Redesigning a minibinder against a DUF2726 protein

The target was a DUF2726 domain-containing protein from Eubacteriales, possibly just one domain of it: MEEYIEKILSERGYLYKTEAKVEGLKNKSSLRIDAVILKDEKSISKDILNDNEISCSIELDGQFHFKETSFGNDLKGQLERDGIKNEFSIERKIPLLRVHYEDGLKYDKLEKIVVDFIENVNSKNIDNVITYSECYPEDMRILASYEEIKEDII

The starting design was an 89-residue minibinder: NKEEEELYQKVYMLARLLYNGMQSIYFQAKRALEKRGLPAKIDSVRKFIKKLYDEAFDEILENKDKVTREQVKEIVRKGKEKVKKYLRQ

In silico complex, binder last:
Amino acid sequence: MEEYIEKILSERGYLYKTEAKVEGLKNKSSLRIDAVILKDEKSISKDILNDNEISCSIELDGQFHFKETSFGNDLKGQLERDGIKNEFSIERKIPLLRVHYEDGLKYDKLEKIVVDFIENVNSKNIDNVITYSECYPEDMRILASYEEIKEDII
Amino acid sequence: NKEEEELYQKVYMLARLLYNGMQSIYFQAKRALEKRGLPAKIDSVRKFIKKLYDEAFDEILENKDKVTREQVKEIVRKGKEKVKKYLRQ
């Protein structure tokens, strides 16, 4: 999937970085976003981006590799890093696409999902900070409206 | 082996369901506190939700062969009620 995303973005002439570092996005050390779409060509050469240089972000979810059997620490760490990225996007109001791995198996499907997301961001045709691909279960989606709280705990 | 990988994948997806549910509760709570002019309480509710998450995560690991998606959803629902109670007092 990662080789697909870079080919999609480069062939369509998007300004992008893969494995991108962003100021303030860290756990113990810097976290990396799978792909970010940039507003200005000058940002491509920067090692660490500011949030105002990013148009939107893309995370390719669900590819797991079993090398060590440590259900506790490894799993918690993976979930914590994913959660930090969600919170960062929501707090900074940076649109984030999360792609379920089943939606990214075929190049053409992944291309449509990614391109449609970017065009919806550019046309301001998104309601929530985090957009999820079709195979993402509804009960795993975080609702984070740009404008108003649609549901309140109190 | 394949059986261990399948179990890990199941546990991972259930734990993500839990984490995302608890994180959603956190955002709802944070927004409610900001709306009421009580931002000083945000750190305490974050810690309370983390405690609920850690306890539920351990339960999933202890019962990984038997835990179901519906059980995790019920845990999140009960967690939301506990957070509501916490925020009232």

The binder's first helix lay along an extended site. At one end were the target's aromatic loop residues F64 and F66, with F71 nearby. The middle held a helical face running from the target's L75 to E91, beside Y136, D139, M140 and I142, and the far end was its tail, including I153 and I154. The binder's second and third helices added contacts along the sides.

Every structure and binding outcome here came from prediction, and nothing was measured. Each candidate carried two replacements in the binder and was compared with the template, the best design up to that point.

The first candidate was Y12I + V83I. The binder's Y12 had rested against the target's F64 and L75, and its V83 against the target's I153. Predicted affinity fell sharply. The new isoleucines met the target's F66 and L75, and I154, respectively, while the binder's R16 lost its bonds to the target's D61 and Y136. Beta-branched isoleucine may have fitted position 12 poorly, though either replacement could have been responsible.

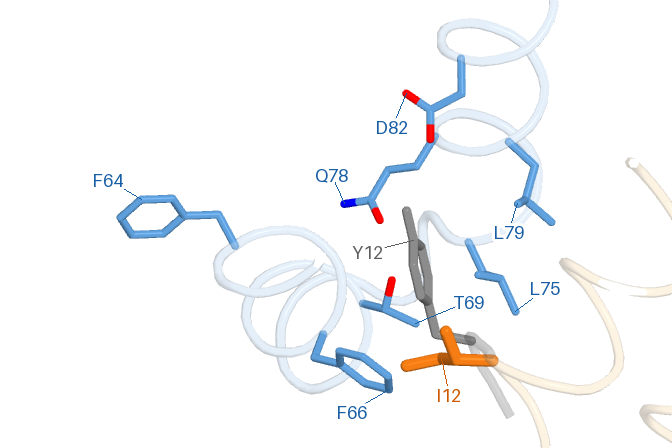
Y12I near the target's F64, F66 and L75, with the old side chain gray, the new one orange and target residues blue. In every panel, a dashed line is a polar contact in that particular model; the text goes by what most predictions agree on, which may be fewer bonds.

In Q28V + R69V, the glutamine had touched the target's I153, while the arginine had lain against P137 and formed a salt bridge with D139. Predicted binding was weaker. The binder's V28 still reached the target's I153, but V69 made no lasting contact. Giving up a charge pair was a plausible cost.

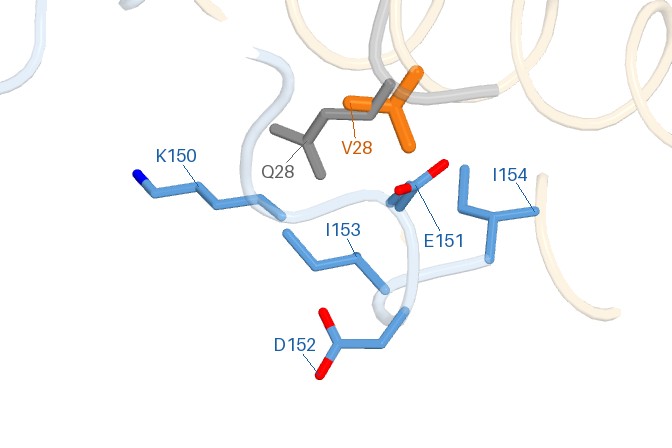
Q28V beside the target's tail, from K150 to I154.

E5W + V83W put tryptophans where the binder had only grazed the target's F66 and had contacted I153. The predicted effect was negative. The new rings met the target's S70 and I153, but the binder's Y8 lost the target's F66 and its Y12 traded F64 for F66. The added bulk seemed to rearrange existing packing more than extend it.

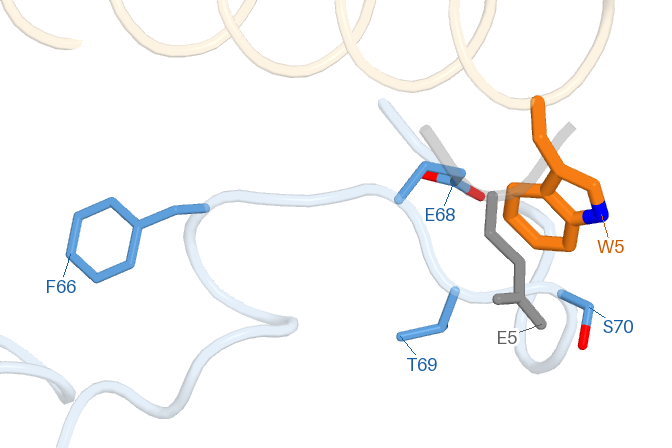
E5W with the target's F66, E68, T69 and S70.

Y12P + Y19L replaced two tyrosines, the first lying against the target's F64 and L75, the second across L79, E80 and G83. Predicted binding was much weaker, and the binder could not be placed reliably. Proline lacks the backbone hydrogen a helix needs and probably disturbed the main binding helix. Leucine would also have covered less of the target than tyrosine did.

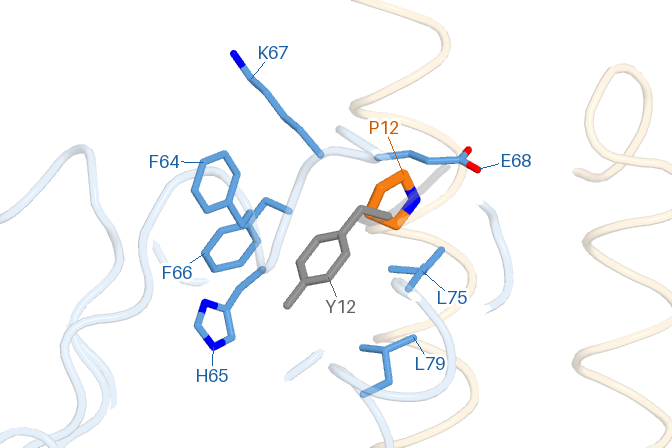
Y12P near the target's F64, F66 and L75.

In E5Y + F27E, the glutamate had brushed the target's F66, and the phenylalanine had covered E87, I90 and I142. Predicted affinity dropped steeply, with no trustworthy model of the complex. The likelier culprit was F27E, which removed a ring from two target isoleucines and brought a negative charge toward the acidic E87 and E91.

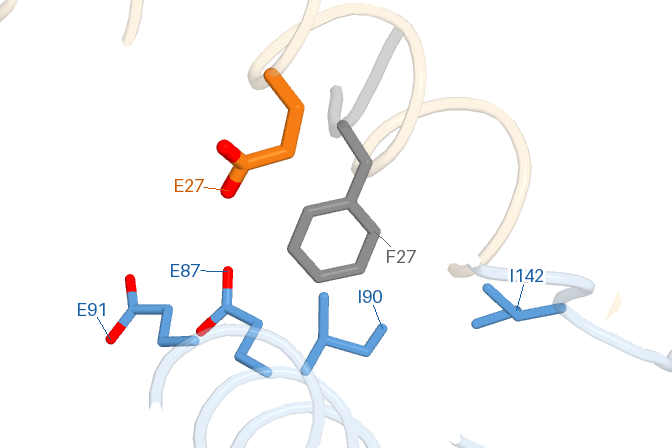
F27E among the target's E87, I90, E91 and I142.

A15F + F57K changed an alanine in light contact with the target's L75 and L79 and a phenylalanine pressed against L75 and K76. The predicted effect was strongly negative, and the binding position became uncertain. A ring at position 15 may have lacked room, while lysine at 57 would have exchanged hydrophobic packing for a positive charge near the target's K76.

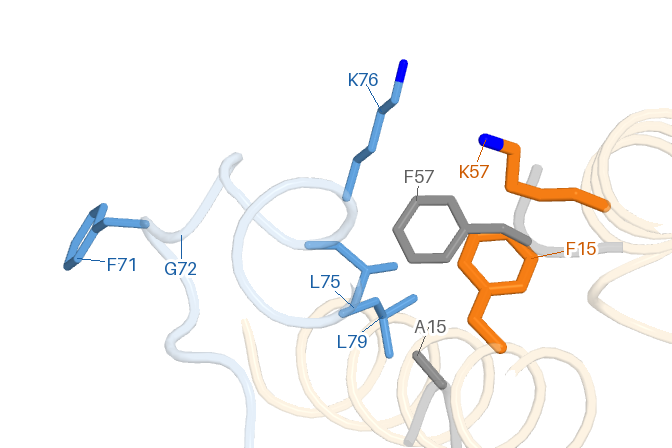
F57K and A15F near the target's F71, L75, K76 and L79.

Next came Y8V + K73R. The tyrosine had sat against the target's F66 and F71, and the lysine had formed a salt bridge with D139. Predicted affinity fell a long way. The binder's R73 kept that bridge, while V8 lay along the target's E68 to F71 without reaching F66. Since the charge pair survived, suspicion fell on the missing aromatic ring.

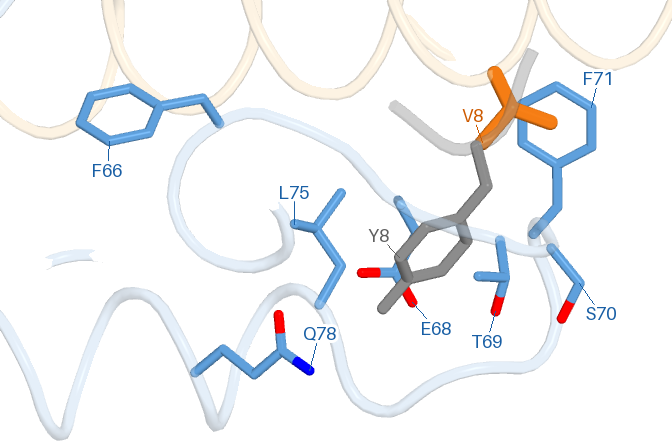
Y8V with the target's F66, E68, T69, S70 and F71.

Y26R + F57Y altered a tyrosine that skimmed the target's E87 and the phenylalanine against L75 and K76. Binding was predicted to be far weaker. Yet the binder's R26 gained a salt bridge with the target's E87, and Y57 kept the old partners. Farther off, the binder's Y8 and Y12 lost the target's F66 and F64. The local contacts did not explain the result.

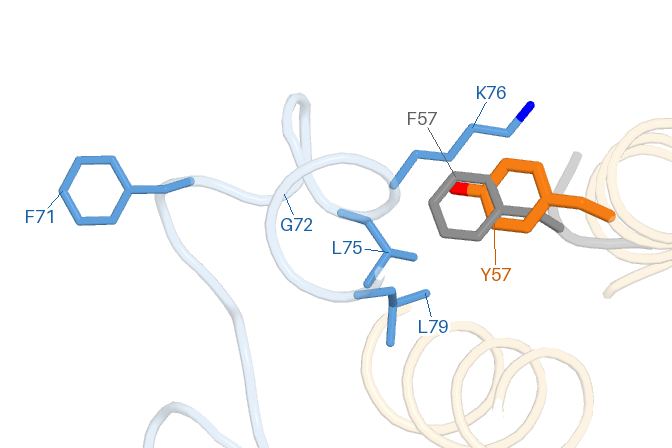
F57Y beside the target's G72, L75 and K76.

In L7F + D58G, both original residues had been marginal to the interface, the leucine near the target's F71 and the aspartate near K76. The predicted effect was large and negative, and no dependable arrangement of the pair emerged. Glycine tends to destabilize helices, so the damage may have been to the binder's own fold.

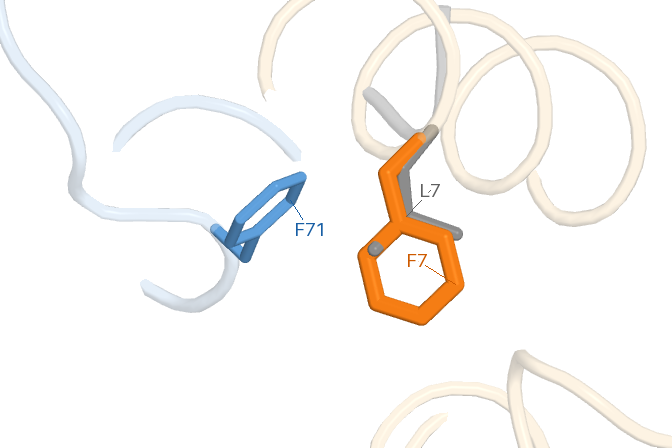
L7F near the target's F71, with the variant laid onto the template's pose.

Y12F + R31F removed the hydroxyl from the tyrosine against the target's F64 and L75, and replaced an arginine lying on E148 and I149. Predicted affinity fell. The binder's F12 met the target's H65, F66, E68 and L75, and F31 met I90 and I149, but the binder's Y8 lost the target's F66. The ring at position 12 may have competed with Y8 for that loop.

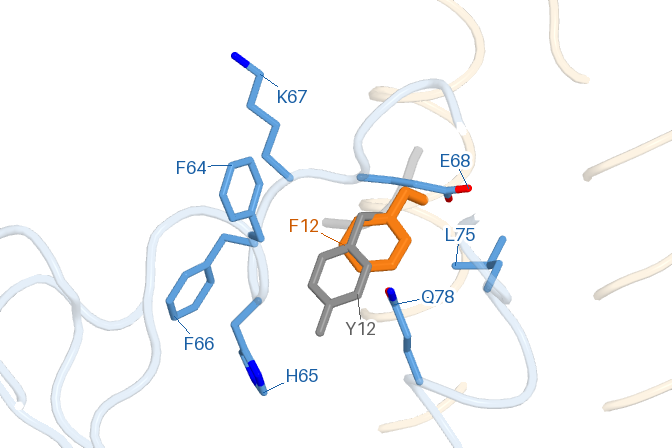
Y12F with the target's F64 to E68 loop and L75.

In R16W + Q28M, the arginine had bonded to the target's D61 and Y136 and touched L79, though it also sat near the like-charged R98. The glutamine had contacted I153. Predicted affinity was essentially unchanged. The binder's W16 lay against the target's H65, L79, D82 and M140, and M28 against E148 and I153. New packing may have offset the lost polar bonds, and the template stayed.

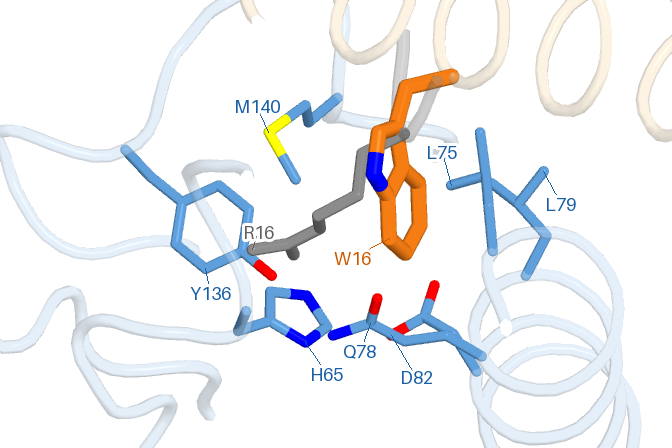
R16W among the target's H65, L79, D82, Y136 and M140.

Q23G + K35H replaced a glutamine that had hydrogen-bonded to the target's N86 and the backbone of G83 and touched I142, along with a lysine paired with D152. Predicted binding weakened greatly, leaving the complex without a reliable model. Glycine could make none of those side-chain bonds and may have loosened the helix, while mostly uncharged histidine was a poor substitute in a salt bridge.

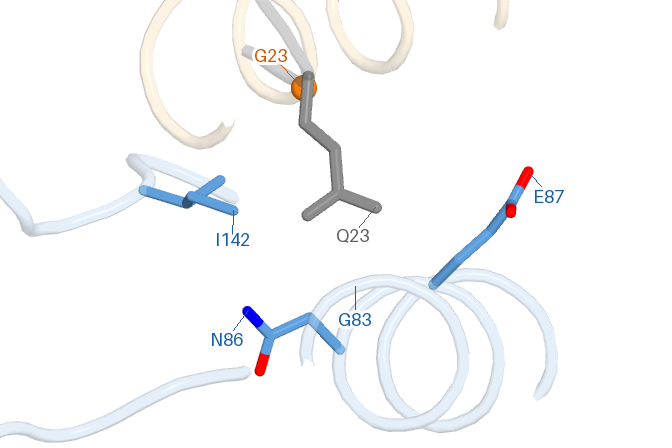
Q23G with the target's G83, N86, E87 and I142.

With I25L + R46F, the isoleucine had only just reached the target's I153, and the arginine had formed a salt bridge with E87. The effect on predicted binding was negative. The binder's L25 met the target's I154, but F46 found no stable partner. The lost charge pair probably outweighed the new packing.

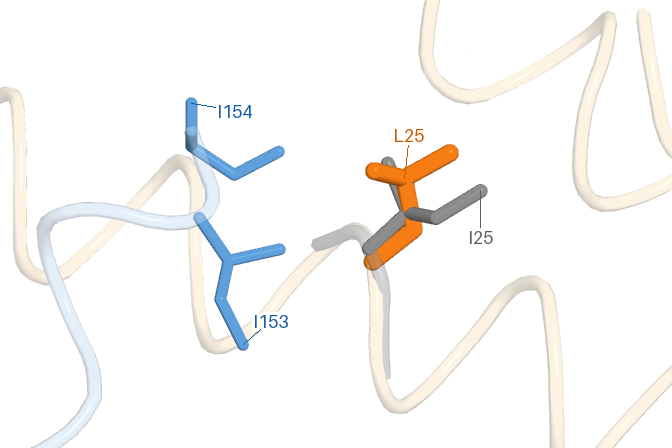
I25L next to the target's I153 and I154.

Y12A + K47A shortened the tyrosine against the target's F64 and L75 and a lysine with no lasting target contact. Predicted affinity rose sharply. The binder's A12 touched the target's E68 and L75, while A47 stayed out of the interface. The binder's R16 gained the target's H65 and moved away from R98, losing its bridge to D61. A small residue at position 12 plausibly let the helix settle better, although K47A could have helped indirectly. That bridge had also vanished in weaker candidates, so its loss was no guide to the outcome. Both replacements entered the template.

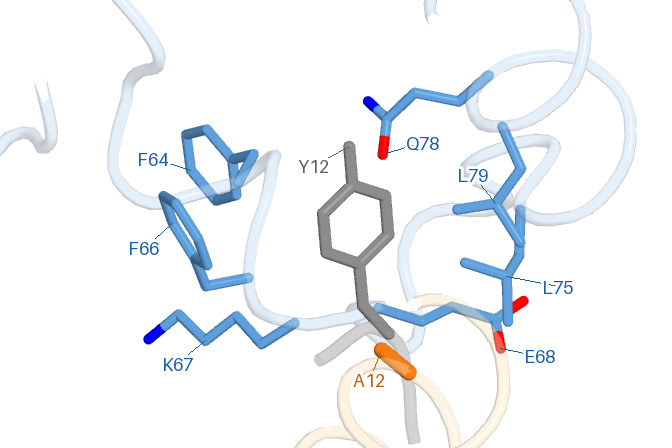
Y12A near the target's F64, F66, E68 and L75.

A12D + K73R changed the new alanine, against the target's E68 and L75, and the lysine paired with D139. Predicted binding held about level. The binder's D12 contacted the target's F66 and L75, and R73 preserved the salt bridge. Position 12 apparently accepted a short side chain even when charged, and the result added to the suspicion that Y8V had caused the earlier loss alongside K73R. The template was kept.

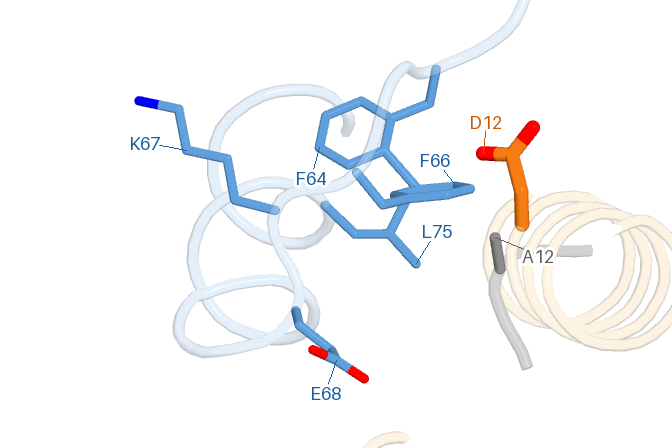
A12D with the target's F64, F66, E68 and L75.

R16K + Q28R followed. In this template, the arginine had bonded to the target's Q78, D82 and the backbone of H65 and touched L79 and M140, while the glutamine had lain against E151 and I154. Predicted binding was stronger. The binder's K16 fitted against the target's L79, Y136 and M140 and hydrogen-bonded to Y136, and R28 rested on I153. The binder's Y8 also regained the target's F66. Slimmer lysine may have suited its niche, and arginine the acidic tail, though no salt bridge appeared there. The credit could not be divided, and both were carried forward.

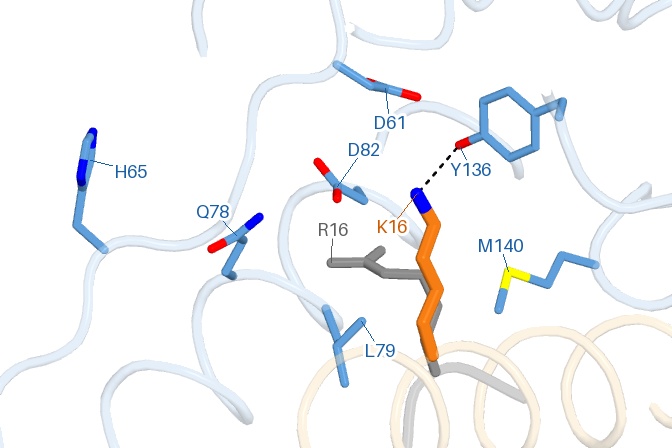
R16K among the target's H65, L79, D82, Y136 and M140.

In Y8V + N20F, the tyrosine had by now contacted the target's F64, H65, F66 and F71. The asparagine had hydrogen-bonded to the backbone of M140 and touched I142. Predicted affinity fell heavily. The binder's V8 kept only the target's F66 and F71, and F20 reached D82, R98, Y132 and M140 without the hydrogen bond. Nearby, the binder's A12, M13 and L17 each lost a contact, suggesting that the helix sat less snugly.

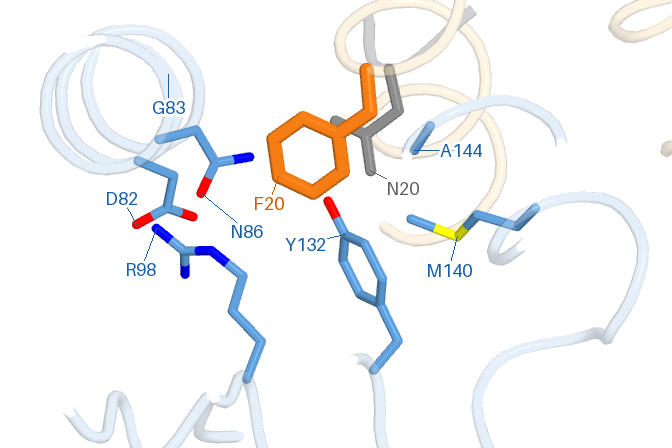
N20F with the target's D82, R98, Y132 and M140.

Y8S + K84Y replaced the same tyrosine in the target's aromatic loop and a lysine lying against I153. The predicted effect was strongly negative. The binder shifted, with its S8 hydrogen-bonding to the backbone of the target's E68 and its Y84 meeting D152 and I154. These contacts apparently could not make up for the ring. Every candidate lacking Y8 had fared much worse, though always with a second replacement present.

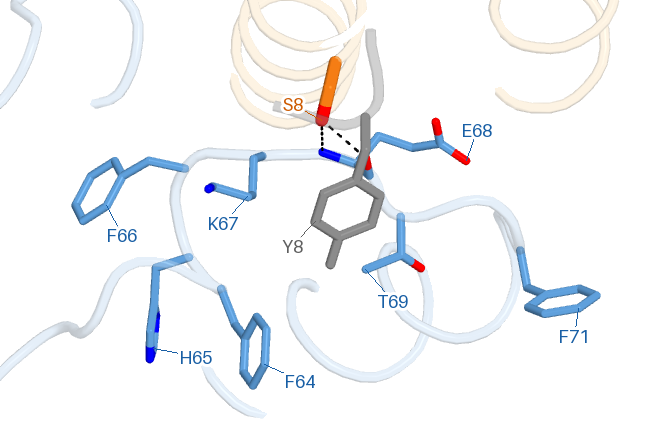
Y8S near the target's F64, F66, E68 and F71.

The best design overall carried Y12A + R16K + Q28R + K47A. Its predicted binding was far stronger than that of the start, and its interface was modelled with confidence.

Its sequence was: NKEEEELYQKVAMLAKLLYNGMQSIYFRAKRALEKRGLPAKIDSVRAFIKKLYDEAFDEILENKDKVTREQVKEIVRKGKEKVKKYLRQ

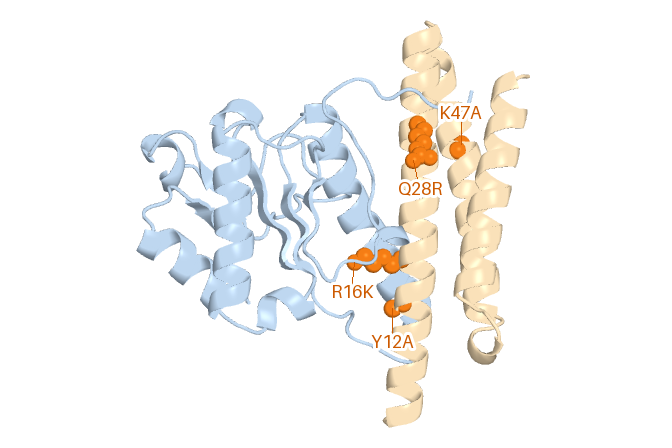
The whole final complex, with the target pale blue, the binder pale orange and the side chains that differ from the start as orange spheres.

For this target, the predictions favored a binder with an intact first helix, an aromatic residue at position 8 against the target's F64, F66 and F71, and a short side chain at 12 beside L75. Lysine suited position 16, next to the target's Y136 and M140, in company with arginine at 28 against I153. In the middle, the best design kept the binder's N20 and Q23 for hydrogen bonds to the target's backbone, and its Y19, F27 and F57 for packing along the target's helical face. Around the edge, the binder's K30, R46, R69 and K73 paired with the target's E91, E87 and D139, and its D54 with the target's K76.

The predictions disfavored proline or glycine within the binder's helices, bulk at positions 12, 15 and 20, charges in place of the rings at 27 and 57, and hydrophobic residues in place of the arginines at 46 and 69. Because replacements always came in pairs, each of these preferences remained an inference.